The binder covered a patch of an HNH endonuclease, a kind of nucleic-acid-cutting enzyme, where strands rich in tyrosine and threonine run up to a helix bearing a histidine and an arginine. A second helical stretch bordered the patch.

Target sequence: MEEIWKPIDGYEGIYEVSSLGNVRSLDRIIKVKFGRSVNYTDQKLKGRILKQTYTTYGYAYVALAKNGKSKTTLVHRLVANAFIYNPENLPCVNHKDENQRNNNVSNLEWCSYEYNNTYKDIHLRRKKTNRKIIQYDLDMNEIKRWESITDAANYYGIENSNISACCVGKRNHCAGFKWRYYE

Starting binder, a 65-residue minibinder: MEELFEKVKRELEEAKRKGEKEKAEELEELYEKVLAFRSGRNQPPAPDEYYLLEAMFYDILRKYR

Folding the sequences together gives this model.
Amino acid sequence: MEEIWKPIDGYEGIYEVSSLGNVRSLDRIIKVKFGRSVNYTDQKLKGRILKQTYTTYGYAYVALAKNGKSKTTLVHRLVANAFIYNPENLPCVNHKDENQRNNNVSNLEWCSYEYNNTYKDIHLRRKKTNRKIIQYDLDMNEIKRWESITDAANYYGIENSNISACCVGKRNHCAGFKWRYYE
Amino acid sequence: MEELFEKVKRELEEAKRKGEKEKAEELEELYEKVLAFRSGRNQPPAPDEYYLLEAMFYDILRKYR
């Protein structure tokens, strides 16, 4: 994918973020006043790619400076805000490959707190295909309880993964029904 | 979050007691951010937000050691 640069909201003309997860400052001129000067002096600042720092869990962050104030900011959130439309105002940004250093826009998605908090557990729940589930209509009225995802999937002729995705919150519904784990 | 809040509070009080003004200023700013989450004024932090606050705390400690 070609690297595309966009302004960071609130830092237009100062910083940009790329589709590959790089952050750069831009060439710009600022006005500064030294303590003894009665007039402001133009100072030319050269743009550069910012060095990123990492949390212990691998999340990249940078410090963005504006008007003498500094704000520490997560790189993946900068990428998602600039490149991924979020009309539902979802609060979290998930790394699809579970590598927090991979901030390519193609690896990022906006998601709910619930999905983000349980993403790591999805593999464990897929291994427990015999967990009991409840089938609901789209208004959340209970229709039937099933001994396993496999039983329901066989009955309706659909894939187990579609039902399990509903149960973990990745999908809203499948086959015209909503599905939840119980027990 | 409670553990991080107590750590930040303890280090801030210690920096003030020792007269470490610059360290205390940075810790105070962080303390206010952590307090906003702990008090329930803000929604609970997502895991990435929590880890950023933790990283900022230890960045301050390393800066002044």

All structures and effects on binding described here were inferred by computation, not observed in experiments.

In the starting model, the binder's third helix lay across the target's T55, Y57, Y59, Y61, T72 and L74 and reached H76 and R77. The loop before that helix met the target's Y113. Each trial substituted binder residues in the working design, the best one up to that point, and was compared with it.

## Trial 1: positions 48, 51 and 59

Together, D48->V, Y51->W and D59->M ranked far worse. The binder's D48 had formed a hydrogen bond with the target's H76 and a salt bridge with R77. Its Y51 had rested against the target's T55, Y57 and Y59, and its D59 had hydrogen-bonded to Y61. The variant could not be placed reliably. Valine and methionine cannot replace those polar bonds, a plausible cost, although no substitution was isolated.

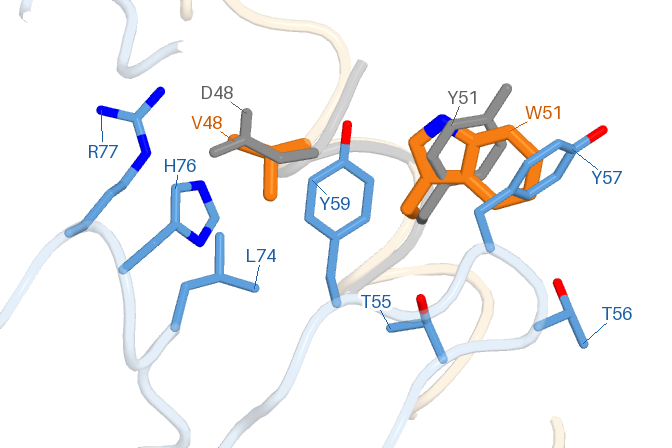
D48->V and Y51->W overlaid on the earlier pose near target Y59, H76 and R77, with old side chains gray, new ones orange and target residues blue. These views use one predicted model apiece and draw its polar contacts as dashes; a bond that most other predictions lack is treated as absent in the text.

## Trial 2: positions 49, 51 and 54

E49->Q, Y51->W and E54->Q were predicted to impair binding. The binder's E49 had leaned on the target's R77, whereas glutamine only grazed R77 and L74. Tryptophan kept the tyrosine's partners, target T55, Y57 and Y59, and added T56, which position 54 brushed both before and after. Removing negative charge near an arginine may have outweighed the wider aromatic contact.

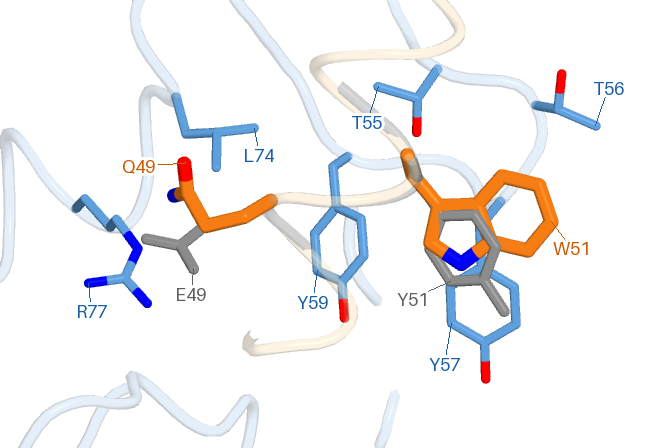
Y51->W and E49->Q beside target T55, T56, Y57, Y59 and R77.

## Trial 3: position 48

On its own, D48->P ranked far worse, and no dependable complex emerged. Besides bonding to the target's H76 and R77, the aspartate had nestled against Y59 and L74. Proline can suit the start of a helix, but it offers neither a charge nor a side-chain hydrogen bond, which probably mattered more here.

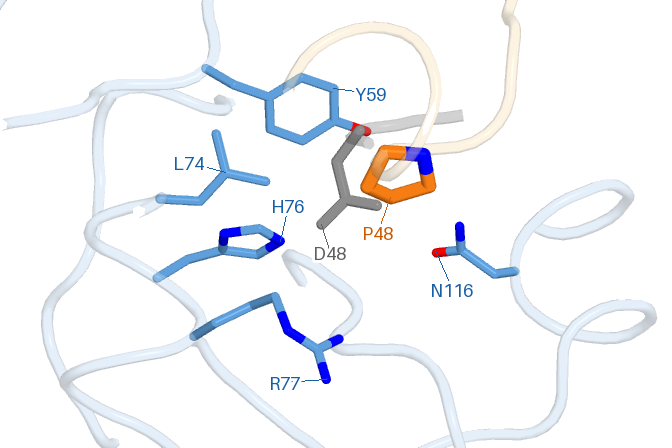
D48->P among target Y59, L74, H76 and R77.

## Trial 4: position 48

D48->K was predicted to impair binding severely, leaving the binder's placement uncertain. Lysine would bring a long, positive side chain to the spot where aspartate had paired with the target's R77. Being charged was evidently not enough, and the site appeared to want a short, negative group.

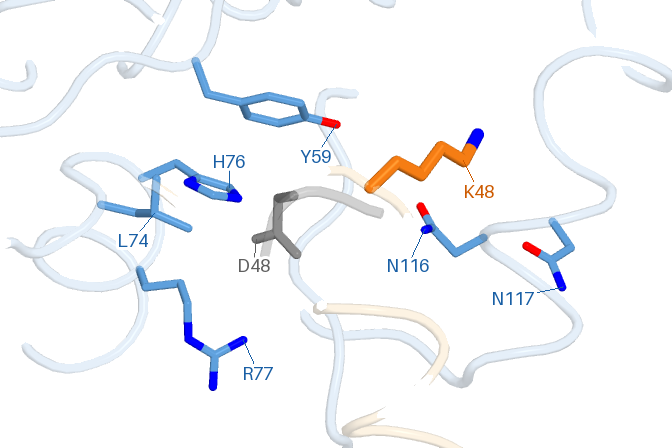
D48->K near target Y59, H76, R77 and N116.

## Trial 5: position 52

The single substitution L52->F ranked far below the working design. The binder's leucine had sat among the target's Y61, T72 and L74, and with phenylalanine the model found no trustworthy arrangement. Both residues are hydrophobic, so shape was the likelier problem: a broad, rigid ring may not fit where a branched chain did.

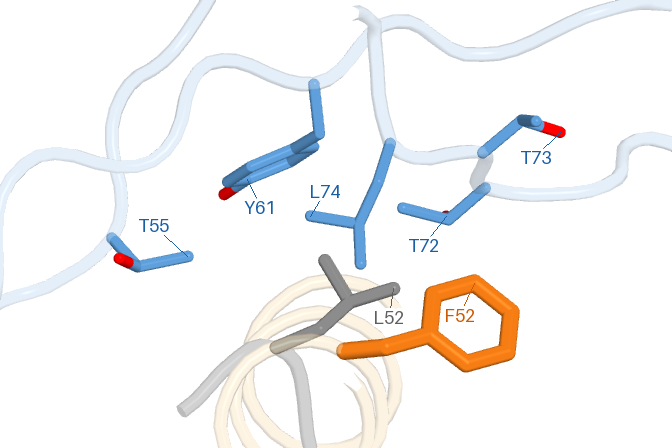
L52->F facing target Y61, T72 and L74.

## Trial 6: position 52

With L52->A, predicted binding was much poorer and the docking was unreliable. A methyl group could hardly span the target's Y61, T72 and L74 as leucine had. Taken with the phenylalanine result, this suggested a site sensitive to size in both directions.

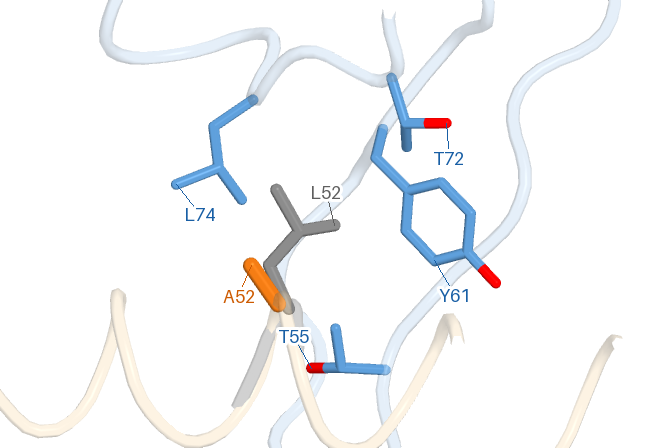
L52->A overlaid on the earlier pose by target Y61, T72 and L74.

## Trial 7: positions 48, 49 and 52

D48->G, E49->M and L52->Y ranked far worse as a set, with no credible binding geometry. They removed both binder acids beside the target's R77 and put a ring where leucine had met Y61, T72 and L74. Earlier single substitutions made positions 48 and 52 the natural suspects, but the blame could not be divided.

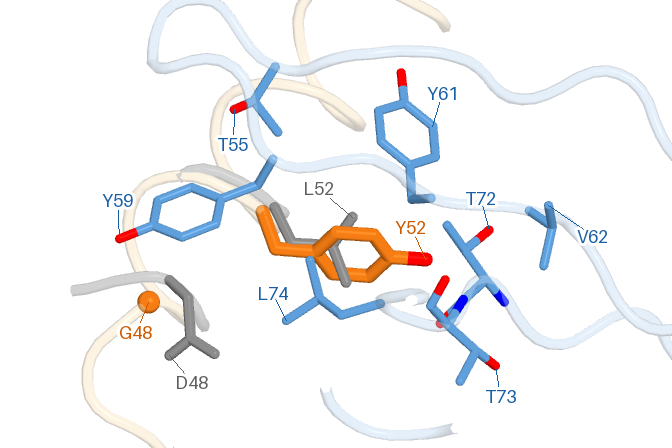
L52->Y and D48->G overlaid on the earlier pose near target Y59, Y61, T72 and L74.

## Trial 8: position 47

P47->H ranked better and was carried into the working design. The binder's loop proline had only skimmed the target's N116 and N117. Histidine instead lay against target Y57 and Y59 and hydrogen-bonded to Y59, as suits a polar ring next to tyrosines.

The binder also shifted. Its E54 gained contact with the target's T56, including hydrogen bonds to the side chain and backbone. In exchange, binder P44 lost its backbone hydrogen bond to Y113, E49 its packing with R77, and L52 its packing with Y61. The benefit therefore probably reflected the whole rearrangement as well as the new ring.

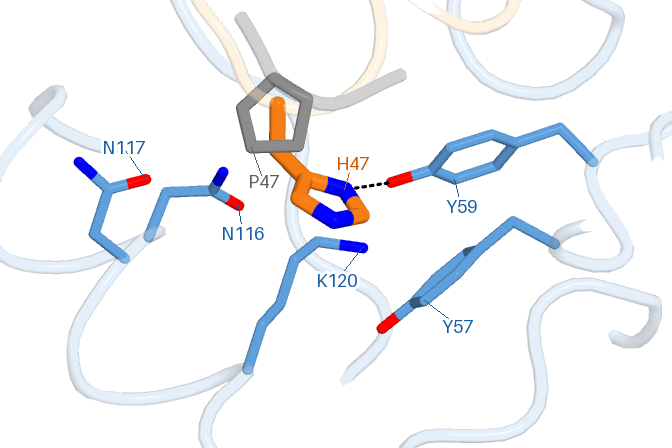
P47->H with target Y57, Y59, N116 and N117.

## Trial 9: positions 47, 55 and 58

The combination H47->V, A55->L and Y58->R was predicted to weaken binding greatly, and its position on the target was unresolved. Valine could not reproduce the histidine's hydrogen bond to target Y59. The binder's A55 had sat against target Y61, with Y58 just reaching the same ring, so leucine may have crowded that spot. Either explanation was possible.

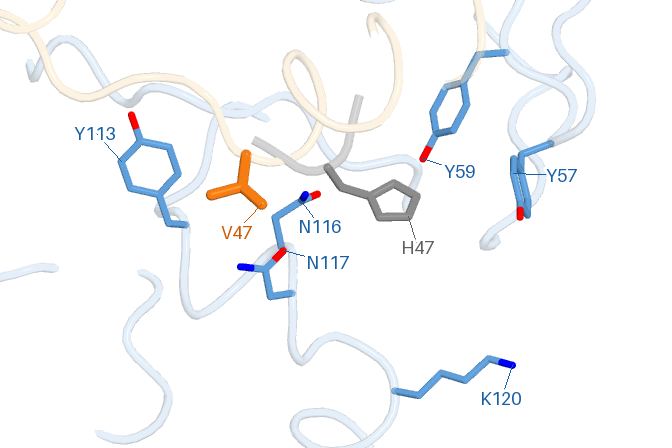
H47->V near target Y57, Y59 and N116.

## Trial 10: positions 52, 56 and 59

L52->G, M56->L and D59->H ranked much worse, without a convincing docked model. All three original residues had touched the target's T72, with D59 now hydrogen-bonding to it and L52 also contacting L74. Glycine removes even more of the leucine than alanine did and tends to destabilize helices, so it might have been enough to explain the loss.

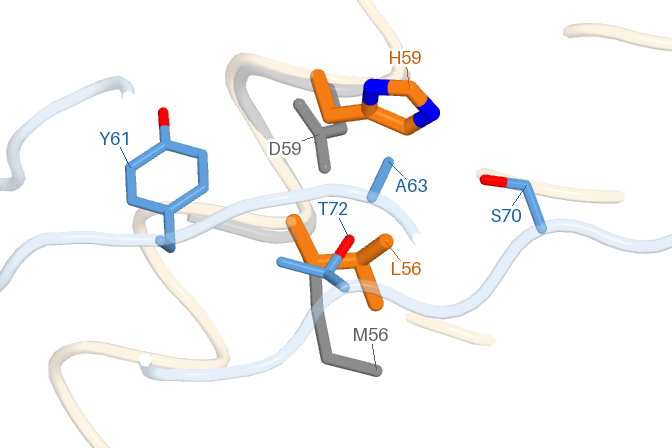
D59->H and M56->L overlaid on the earlier pose near target Y61, A63 and T72.

## Trial 11: positions 5, 25 and 45

F5->Y, E25->K and P45->V were predicted to improve binding, and all three joined the working design. Positions 5 and 25, in the binder's first and second helices, had no consistent target contact before or after. In the loop, proline had grazed the target's Y113, and valine lightly touched both Y113 and N117. Elsewhere, binder D59 gained packing against target Y61. These small differences did not clearly explain the gain, and no one substitution could be credited.

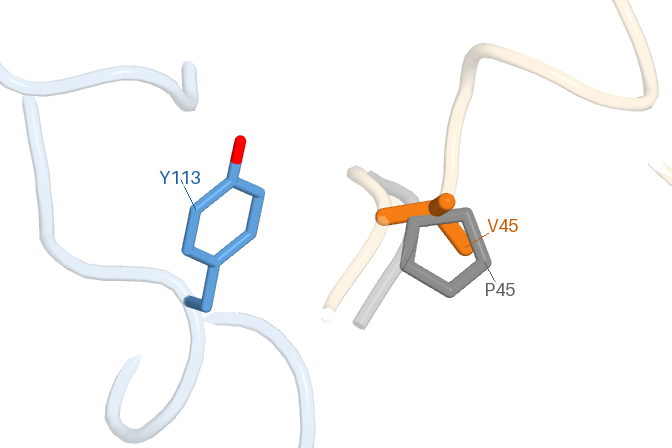
P45->V beside target Y113.

## Trial 12: positions 44, 47 and 48

A far worse ranking followed P44->G, H47->N and D48->F, and the complex could not be modelled with confidence. The binder gave up the proline against target Y113, the ring against Y57 and Y59, and the carboxylate bonded to H76 and R77. Losing that carboxylate fitted the earlier results, though a more flexible loop could have contributed.

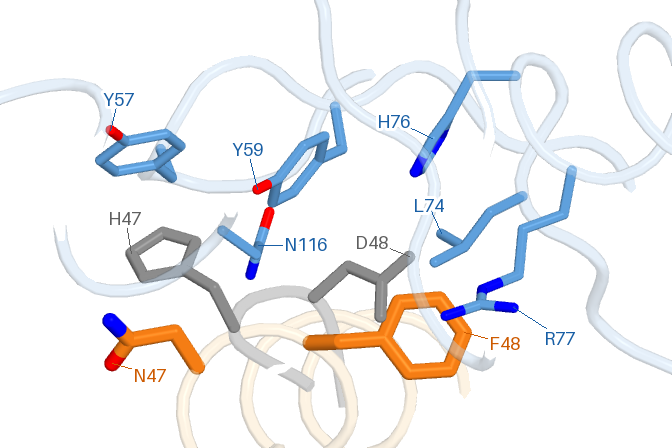
D48->F and H47->N overlaid on the earlier pose near target Y57, Y59, H76 and R77.

## Trial 13: position 48

D48->L alone was predicted to impair binding sharply, with no reliable fit to the target. This was an informative comparison, because leucine branches much as aspartate does but is nonpolar. It might have suited the target's Y59 and L74, yet could not bond to H76 or R77. The aspartate's value thus seemed to lie in its chemistry more than in filling space.

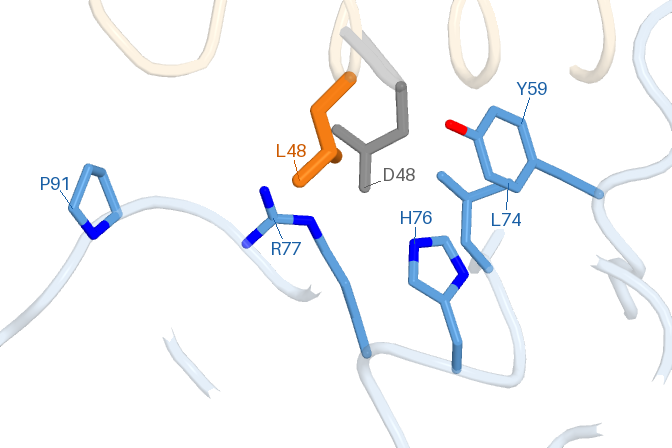
D48->L overlaid on the earlier pose among target Y59, L74, H76 and R77.

## Trial 14: positions 45, 46 and 52

V45->F, A46->G and L52->P ranked far worse and left the binding mode in doubt. The two loop residues had made only light contacts, V45 with target Y113 and N117, and A46 with R77, P91, C92, Y113 and N116. Proline at 52 would sacrifice leucine's contact with target T72 and L74 and probably distort the third helix, making it a likely but unproven cause.

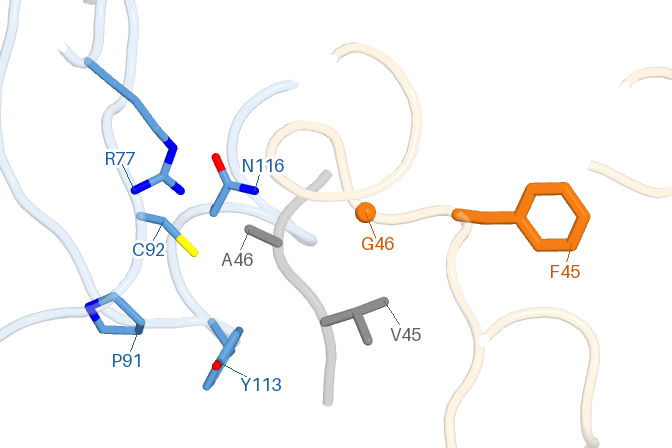
V45->F and A46->G overlaid on the earlier pose near target P91, C92 and Y113.

## Trial 15: positions 51, 52 and 58

Predicted binding fell steeply with Y51->R, L52->F and Y58->E, and no well-defined complex resulted. The binder lost the aromatic ring lying against target T55, Y57 and Y59, along with a faint contact between its Y58 and target Y61. Since L52->F had already ranked far worse alone, this trial said little about the other two.

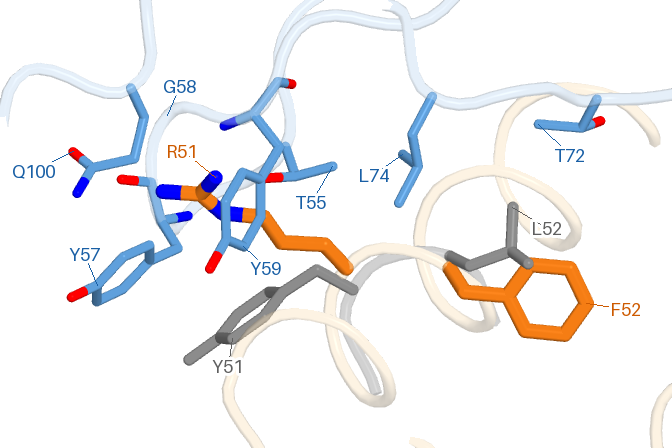
L52->F and Y51->R overlaid on the earlier pose near target T55, Y57, Y59, T72 and L74.

## Trial 16: positions 46, 55 and 56

A46->E, A55->F and M56->N together ranked far worse, and the variant's placement was ambiguous. Glutamate put a charge where alanine had brushed the target around P91 and Y113. Phenylalanine added bulk where alanine had met target Y61, and asparagine shortened the side chain reaching T72. Crowding at 55 would fit trial 9 too, but neither trial tested it separately.

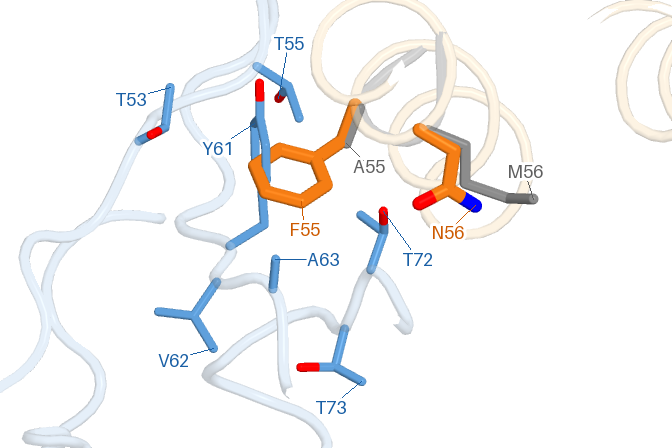
A55->F and M56->N overlaid on the earlier pose by target T55, Y61 and T72.

## Trial 17: positions 43, 51 and 54

Q43->A, Y51->Q and E54->D were predicted to impair binding greatly, although the contacts could still be read. Position 43 had no stable target partner in either form. Glutamine at 51 hydrogen-bonded to target T55 and touched Y57, Y59 and L74. Aspartate at 54 kept the hydrogen bonds to T56 but lost the packing.

Elsewhere, binder D48 gained packing with target R77 and a hydrogen bond to the backbone of V93, and binder Y50 met Y57. However, H47 no longer lay against target Y57 and Y59, and D48 lost its packing with Y59. The new polar bonds apparently did not make up for looser contact around the target's tyrosines.

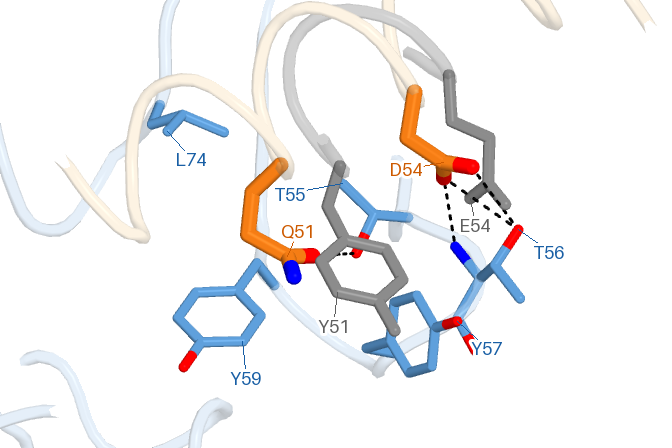
Y51->Q and E54->D with target T55, T56, Y57, Y59 and L74.

## Trial 18: positions 46, 47 and 48

With A46->Y, H47->Y and D48->R, the design ranked far worse and had no dependable orientation. Tyrosines replaced the alanine that had skirted target P91 and Y113 and the histidine bonded to Y59. Arginine put a positive charge where the salt bridge to target R77 had been. That echoed D48->K, so the tyrosines could not be judged individually.

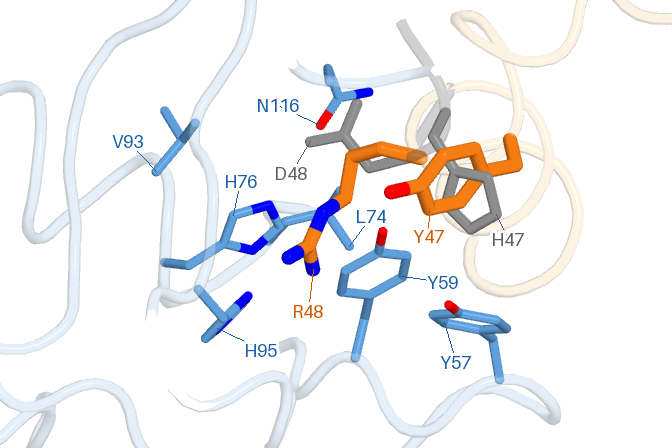
D48->R and H47->Y overlaid on the earlier pose near target Y57, Y59, L74 and H76.

## The resulting design

The best design overall came from trial 11 and carried F5->Y, E25->K, P45->V and P47->H. It ranked far better than the start, and its interface was predicted with confidence.

Final sequence: MEELYEKVKRELEEAKRKGEKEKAKELEELYEKVLAFRSGRNQPVAHDEYYLLEAMFYDILRKYR

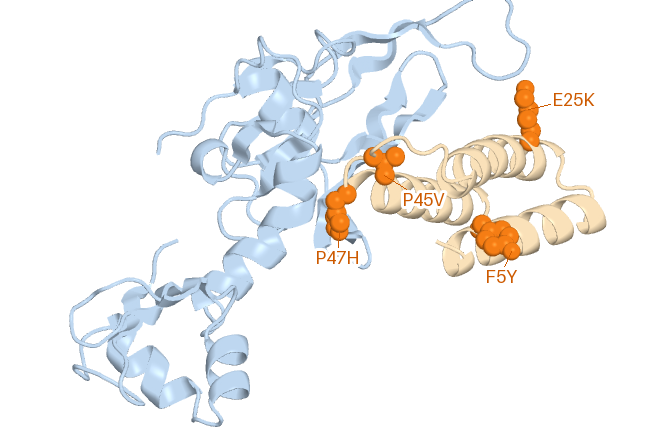
The final complex, with the target pale blue, the binder pale orange and side chains that differ from the start as orange spheres.

## What the target wanted from a binder

The predictions most clearly favored aspartate at binder position 48, paired with the target's H76 and R77, and leucine at 52, against T72 and L74. Every variant that changed either one ranked far worse. Single substitutions argued against proline, a positive charge or a nonpolar replacement at 48, and against either a large ring or a very small side chain at 52.

Around the target's Y57 and Y59, the models favored rings: histidine at 47, which also supplied a hydrogen bond, and tyrosine at 51. Glutamate at 54 bonded to the neighbouring target T56. The rest of the interface came from binder P44 against Y113, A55 against Y61, M56 against T72, D59 touching Y61 and bonding to T72, and R62 bonding to Y61.

Apart from histidine at 47, these last preferences rested on modelled contacts or grouped substitutions and were less certain. With that caveat, the predictions favored keeping position 55 small, avoiding glycine or proline within the contact helix, and preserving close contact with the target's tyrosines, even when giving it up offered extra hydrogen bonds.